Student: What surface of the target does this nanobody cover?

Tutor: The target is a CDI immunity protein domain-containing protein from Enterobacterales. The nanobody lies across strands bearing aromatic side chains and a neighbouring helix that mixes leucines with acidic residues. Every structure and binding effect here is computed, not measured.

Student: Here is the target sequence: MMKIKKFKSEKIIEVFAIYWFEEKTYFYGFAKGYDGLLSYNAEEVEIIEPSLSGDFVFFENGIFYKPLIEKNILDDLLEADPVAYQCFLETLKSEGRIEQDFC

And the starting nanobody: QVQLQESGGGLVQPGGSLRLSCAASGFSLRLYANSWVRQAPGEGREWVSYIGQFGHSKYYARSVKGRFTIARDNVKNTLYLLMDSLKSDDTAVYYCARGRRYAGRVGGLDHWGQGTQVTVSS

Modelled complex:
């Protein structure tokens, strides 16, 4: 799974989408501390692990972890919606991407 | 230099229609959730409508659902509120606002326009 971190932080962020707009690259990432996804400008982060893994699809001007699009949870995850967040966690657990007891 | 500028308000009879526009500058609307909020004379602010960053989620206040439509044109960097079947209770100043990417479920609003007056009167 692709991983990034902010330059001044040691917190590892897992990337679930890459979005290109007006010659800029944005990473949409997940880390403990926010019950959803946050956007990160690529100019403000360091790439720790560059390999994407899992099912990603093109959508508009980006590539997205497929369940974000199929389950229509992306917008609500960006807003930390509890229902969307639980759907996201259940999906990750079912795919073995996080531990079953993750909370 | 984040700026939001509303337009398209005016005086309209009950049952009429208006389209409000909100031109954004200094940022791209597509990078944020966006909202319309209104304030009637002597009242608090009322959340009217919301569109998520990717346009997958759209929400409406119960008082306007079925009559108003939120839309966004990312090429023109403009947010719209299409208002049909207007009622006197819709009389208010309408503001567009930028939602915060990491804010709560309905989005935190960190920038506002100056507002456009909508008056529904027979």
């Amino acid at each position: 799974m692709m991983k990034i971190k902010k330059f001044k932080s040691e917190k590892i962020i897992e990337v679930f989408a890459i979005y290109w707009f007006e010659e800029k690259t944005y990473f949409y990432g997940f880390a403990k501390g926010y019950d959803g996804l946050l956007s990160y400008n690529a100019e403000e982060v360091e790439i720790i692990e560059p390999s994407l893994s899992g099912d990603f699809v093109f959508f508009e001007n980006g590539i997205f972890y497929k369940p974000l699009i199929e389950k229509n949870i992306l917008d609500d995850l960006l807003e930390a919606d509890p229902v969307a967040y639980q759907c996201f966690l259940e999906t990750l657990k079912s795919e073995g991407r996080i531990e079953q007891d993750f909370c | 230099q984040v700026q939001l500028q509303e337009s398209g308000g005016g005086l309209v009879q009950p049952g009429g229609s208006l389209r409000l526009s909100c031109a954004a500058s200094g940022f791209s609307l597509r990078l944020y959730a966006n909202s319309w909020v209104r304030q009637a004379p002597g009242e608090g602010r009322e959340w009217v409508s919301y569109i998520g960053q990717f346009g997958h989620s759209k929400y409406y206040a119960r008082s306007v659902k079925g009559r108003f439509t939120i839309a966004r044109d990312n090429v023109k960097n403009t947010l719209y509120l299409l208002m049909d079947s207007l009622k006197s209770d819709d009389t208010a100043v309408y503001y567009c606002a930028r939602g915060r990417r990491y804010a709560g479920r309905v989005g935190g609003l960190d920038h506002w326009g100056q507002g456009t007056q909508v008056t529904v009167s027979s």

Each step alters the best design so far, the parent sequence. First, G55T with A103S: keep or toss?

Tutor: Toss; predicted binding worsens. The binder's Gly55, in CDR2, makes a backbone hydrogen bond to target Asp75, while Ala103 in CDR3 has no stable partner. The variant cannot be placed reliably. A branched threonine may crowd the helix, but neither swap is tested alone.

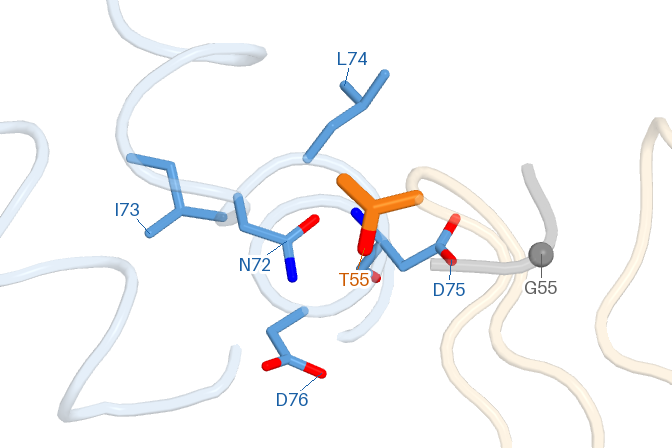
G55T overlaid on the parent's pose near target Asn72, Asp75 and Asp76, with the old residue gray, the new one orange and the target blue. In every panel, a dashed line is a polar contact in that particular model; only those that persist from model to model count as bonds in the text.

Student: I only have budget for improvements. Does R30Y with Y102I qualify?

Tutor: It doesn't; modelled binding goes down. Arg30 in CDR1 hydrogen-bonds to target Tyr19, rests against Phe21 and forms a salt bridge with Glu60. Binder Tyr102 has no consistent contact. No trustworthy pose emerges, so the loss of arginine's contacts is only a possible cause.

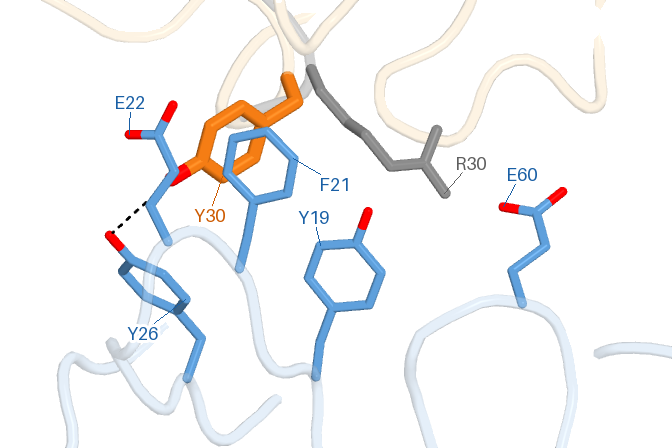
R30Y beside target Tyr19, Phe21 and Glu60.

Student: For F54L, which way does binding move?

Tutor: Sharply downward, in the prediction. The binder's Phe54 sits between strands and helix, touching target Tyr19, Tyr28, Phe64, Leu74 and Leu78. Leucine is also hydrophobic, but yields no dependable pose, probably because it cannot fill this pocket as a broad, flat ring does.

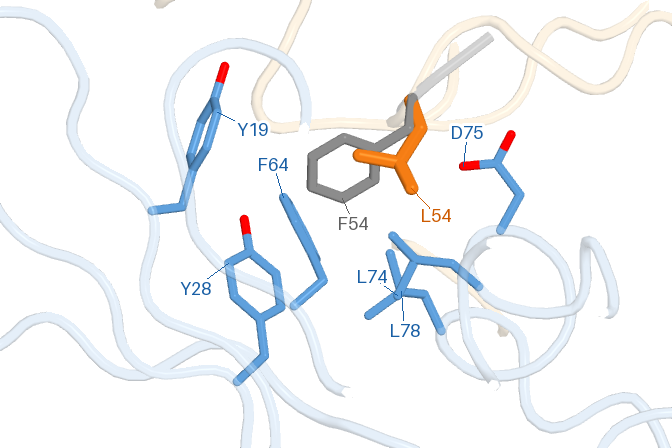
F54L overlaid on the parent's pose among target Tyr19, Tyr28, Phe64 and Leu78.

Student: G52R: keep or toss?

Tutor: Toss; computed binding is far worse. Gly52 in CDR2 only grazes target Asp75. Arginine might seem a good match for an acidic helix, yet the complex becomes uncertain, suggesting there is no room for it.

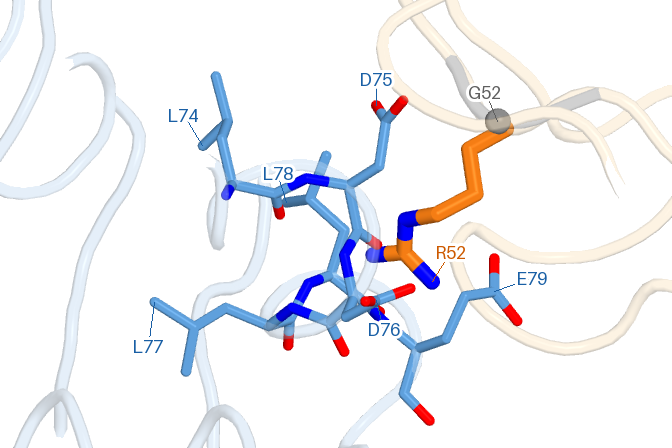
G52R overlaid on the parent's pose by target Asp75, Asp76 and Glu79.

Student: Does S28K with L31V earn a place in my budget?

Tutor: No; predicted binding drops steeply, with no clear placement. In CDR1, Ser28 touches target Phe21 and hydrogen-bonds to Glu22, while binder Leu31 lies against target Phe21 and Tyr26. The shorter valine may not reach those rings, though lysine could share the blame.

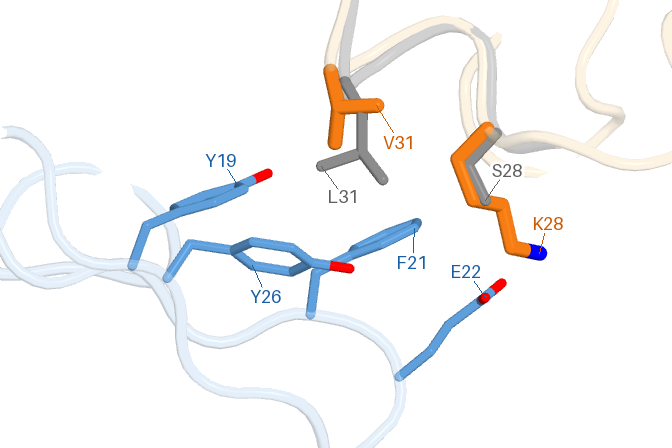
S28K and L31V overlaid on the parent's pose near target Phe21, Glu22 and Tyr26.

Student: What direction does Y50D take?

Tutor: Downward; modelled binding deteriorates greatly. Tyr50 in CDR2 leans on target Glu79 and hydrogen-bonds to it. Aspartate gives no convincing pose; it is shorter, and its negative charge likely repels that glutamate.

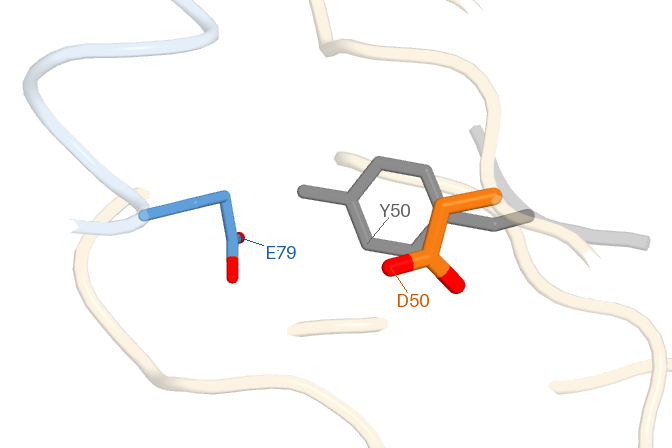
Y50D beside target Glu79.

Student: R30L with R100Y: keep or toss?

Tutor: Toss; expected binding is much worse, and the arrangement is unresolved. Leucine cannot reproduce binder Arg30's polar bonds to target Tyr19 and Glu60. Arg100 in CDR3 merely brushes target Glu79, but replacing it removes another positive charge near an acidic surface. Either swap could matter.

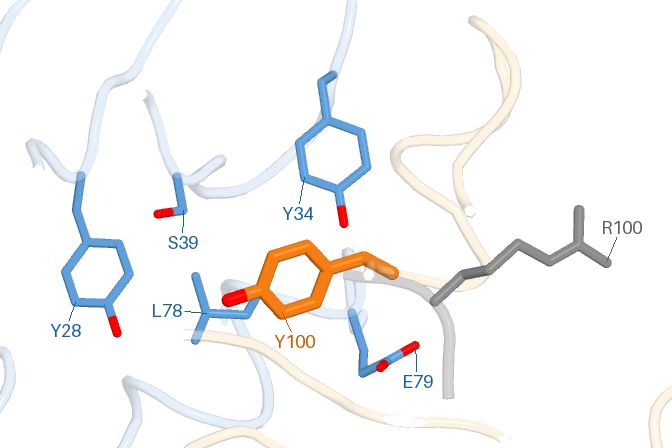
R100Y near target Tyr34, Leu78 and Glu79.

Student: Does F54K qualify as an improvement?

Tutor: It doesn't; predicted binding falls heavily, leaving no reliable pose. The binder's ring gives way to a flexible, charged chain, which is probably costly to bury among the target's aromatics and leucines.

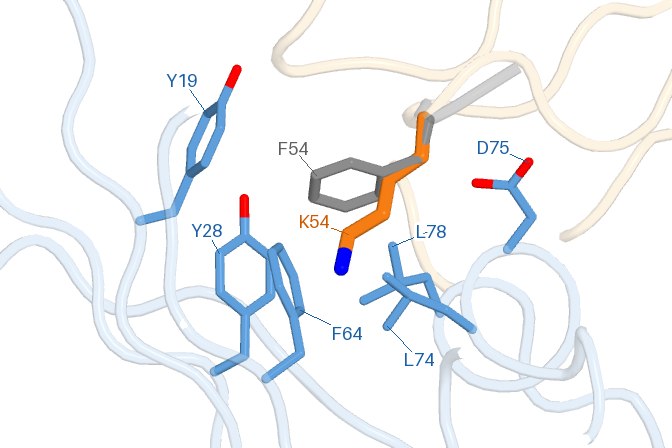
F54K overlaid on the parent's pose among target Tyr28, Phe64, Leu74 and Leu78.

Student: Which way does binding go for S28I with G52N?

Tutor: Far downward, as computed, and the binder's placement is uncertain. Isoleucine lacks the hydroxyl that binder Ser28 offers target Glu22, and asparagine adds bulk where binder Gly52 approaches target Asp75. This step cannot separate the two effects.

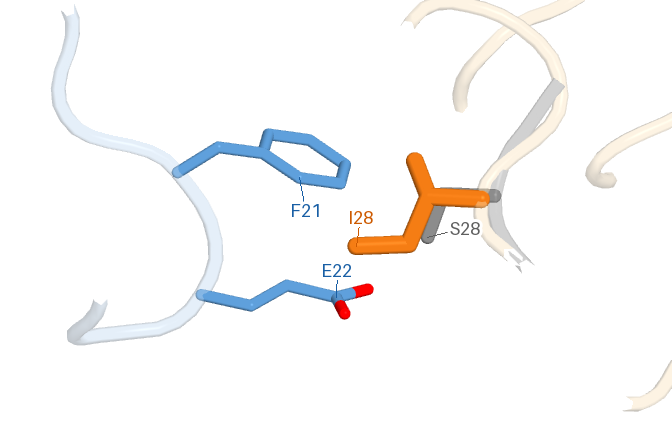
S28I overlaid on the parent's pose beside target Phe21 and Glu22.

Student: R30Q: keep or toss?

Tutor: Keep; predicted binding improves, and this becomes the parent sequence. The binder's Gln30 still hydrogen-bonds to target Tyr19 and rests on Phe21. The salt bridge to target Glu60 disappears, as does binder His56's hydrogen bond to target Asn72. A neutral amide apparently suffices here, though the contacts don't explain why it does better.

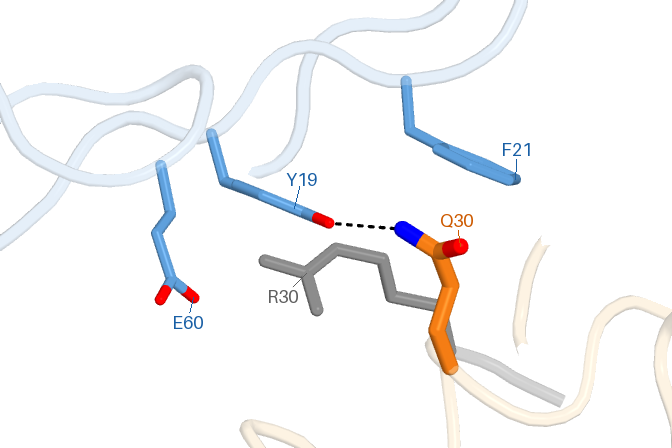
R30Q beside target Tyr19, Phe21 and Glu60.

Student: Is Q30R with F54I worth my budget?

Tutor: No; modelled binding plunges, and no credible pose remains. Restoring arginine undoes the previous gain, but the earlier parent sequence held a pose with it. That points to the binder's Ile54, whose branched shape probably fits the pocket poorly.

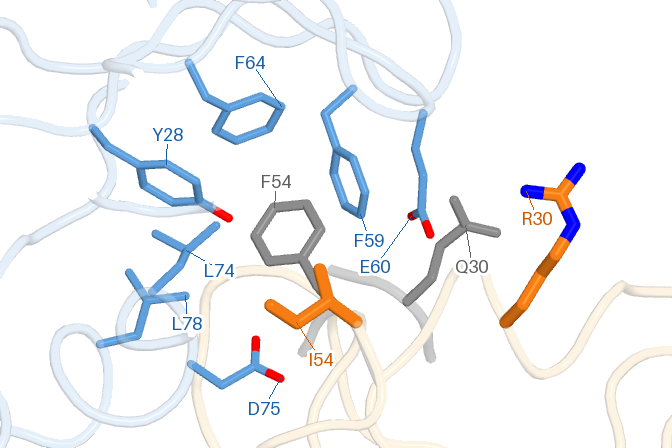
F54I and Q30R with target Tyr28, Glu60, Phe64 and Leu78.

Student: For G52A, what is the direction of any change?

Tutor: Steeply downward, by prediction. Alanine adds just a methyl group where the binder's glycine skims target Asp75, yet the complex is no longer well defined. Either space is very tight or the loop needs a backbone shape that favors glycine.

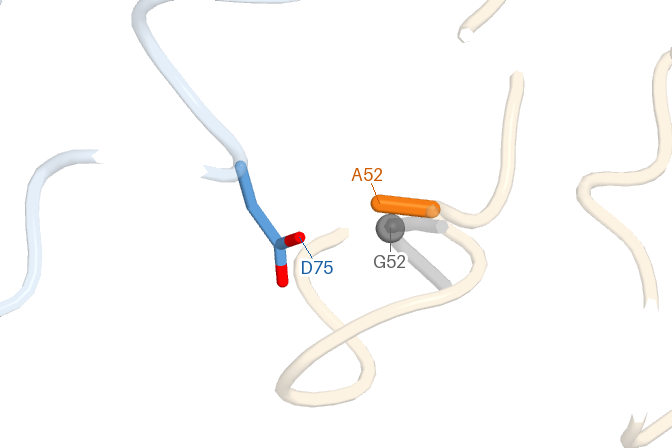
G52A beside target Asp75.

Student: H56L with Y102G: keep or toss?

Tutor: Keep; computed binding improves, and both join Gln30 in the parent sequence. Binder His56 lies against target Phe59 and Asp75; leucine lies against Phe59 and Leu74, retaining the backbone hydrogen bond to Asp75. In CDR3, Tyr102 grazes target Glu79, whereas glycine lightly meets target Tyr34, Leu38 and Leu78.

Meanwhile, binder Tyr50 loses its hydrogen bond to target Glu79, and binder Arg100 loses its hydrogen bond and packing with target Tyr34. Better hydrophobic packing or a less crowded CDR3 may outweigh these losses, but neither swap can take sole credit.

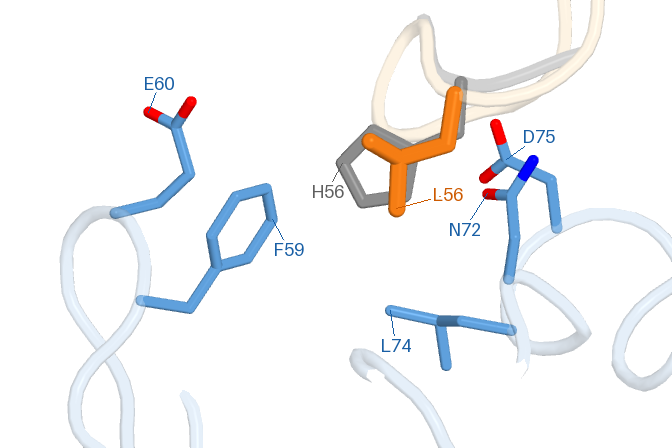
H56L near target Phe59, Leu74 and Asp75.

Student: Does F54D make the budget?

Tutor: It doesn't; predicted binding goes far down, without a dependable pose. The binder's Phe54 now also touches target Phe59. Aspartate would leave that hydrophobic pocket largely empty and put a negative charge near target Asp75.

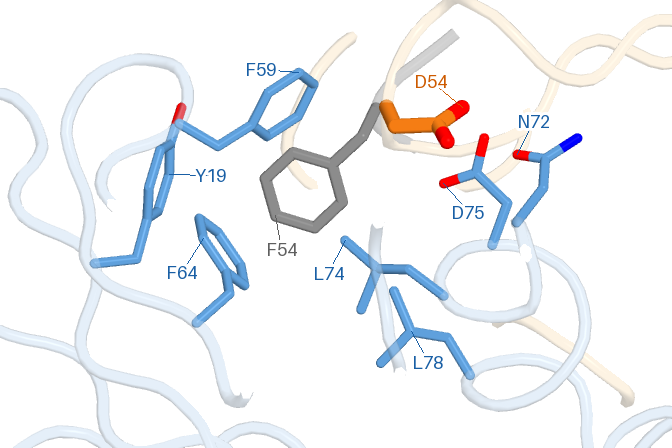
F54D overlaid on the parent's pose among target Phe59, Phe64, Leu74 and Asp75.

Student: And the direction for F54Y?

Tutor: Downward; modelled binding deteriorates greatly. Tyrosine stays in the pocket and hydrogen-bonds to target Tyr28, but no longer touches Tyr19. Binder Gly104 gains a backbone hydrogen bond to target Glu79. However, the binder loses Gln30's hydrogen bond to target Tyr19, Tyr50's packing against target Glu79 and Gln53's against target Leu78. Accommodating one hydroxyl seems to disturb the surrounding fit.

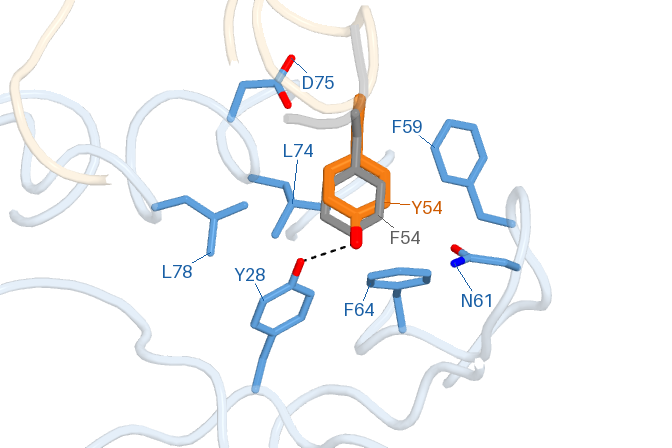
F54Y among target Tyr28, Phe59, Phe64 and Leu78.

Student: Q53R with G102Y: keep or toss?

Tutor: Toss; expected binding worsens. Gln53 in CDR2 hydrogen-bonds to target Tyr28, touches Leu78 and makes a backbone bond to Asp75. Arginine keeps these and adds a hydrogen bond and packing with target Tyr19, while binder Gln30 and Phe54 both lose that residue. The binder's restored Tyr102 finds no lasting partner, though its Arg100 now leans on target Glu79. Arg53 may displace its neighbours from Tyr19, but the other swap could also contribute.

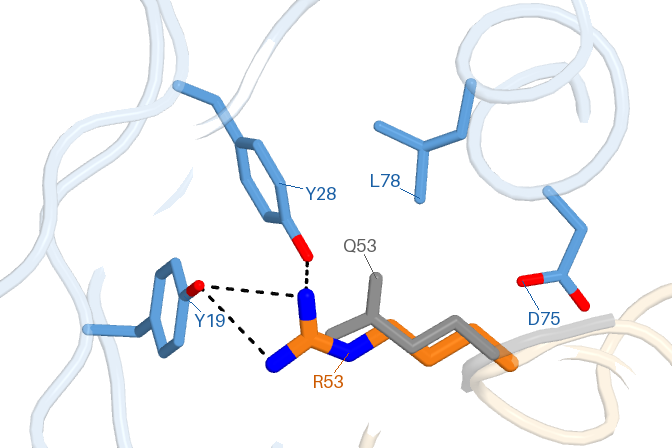
Q53R near target Tyr19, Tyr28, Asp75 and Leu78.

Student: Does G52N alone qualify for my budget?

Tutor: No; predicted binding falls sharply, and the pose is unreliable. Like alanine and arginine, asparagine appears not to fit where the binder's glycine passes target Asp75.

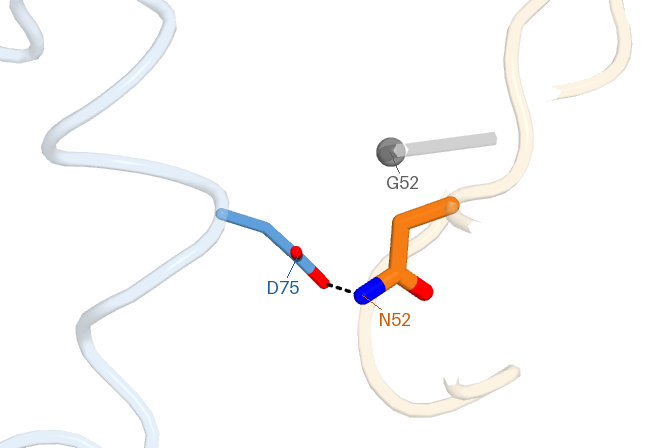
G52N beside target Asp75.

Student: Which way does S28R move binding?

Tutor: Neither way; computed binding is about the same, so the parent sequence stays. Binder Ser28 at this point only rests on target Phe21. Arginine keeps that contact and adds packing and a salt bridge with target Glu22. Competition from water and the cost of ordering a long side chain may cancel the benefit.

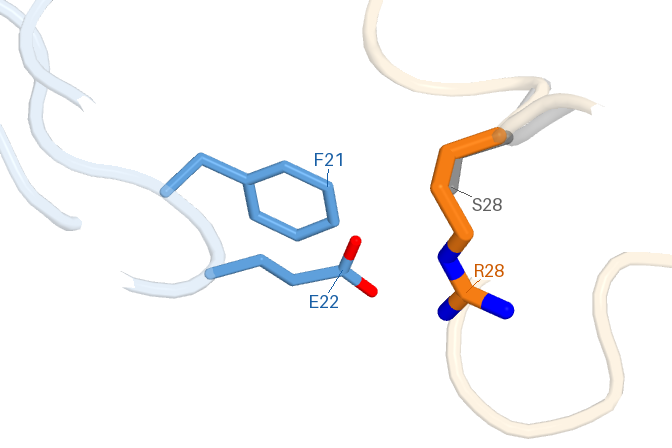
S28R beside target Phe21 and Glu22.

Student: Which design ranks highest overall?

Tutor: The one carrying R30Q, H56L and Y102G. Its predicted binding is far better than the start's, although confidence in its interface is moderate. Its sequence is: QVQLQESGGGLVQPGGSLRLSCAASGFSLQLYANSWVRQAPGEGREWVSYIGQFGLSKYYARSVKGRFTIARDNVKNTLYLLMDSLKSDDTAVYYCARGRRGAGRVGGLDHWGQGTQVTVSS

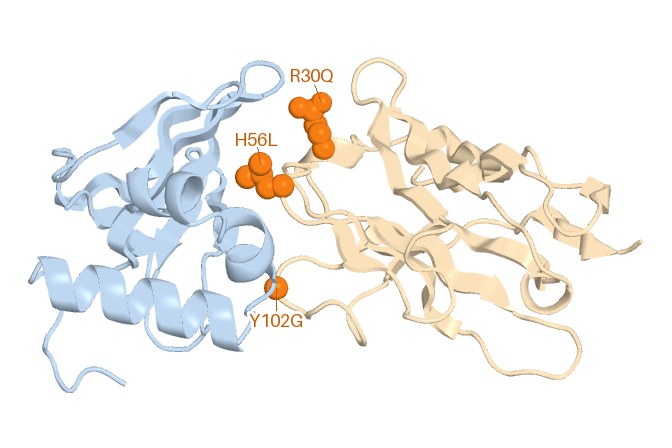
The final complex, with the target pale blue, the binder pale orange and side chains that differ from the start as orange spheres.

Student: So what does this target want from a binder?

Tutor: The predictions favor an interface centred on CDR2, with Phe54 filling the hydrophobic pocket between the target's strands and helix, and glycine at binder position 52. Binder residues 53 to 57 make backbone hydrogen bonds to target Asp75. Around them, Gln53 bonds to target Tyr28, the binder's Ser57 and Tyr59 bond to target Asp76, and its Tyr50 rests on target Glu79.

In CDR1, they favor neutral, polar Gln30 against target Tyr19 and Phe21, with binder Leu31 alongside and either serine or arginine at position 28. The binder's Leu56 and Gly102 are supported as a pair. They argue against aliphatic, charged or hydroxyl-bearing replacements for Phe54, a side chain at 52, and aspartate at 50. Although the target offers acidic partners, salt bridges from CDR1 bring no predicted advantage; a close fit appears to matter more.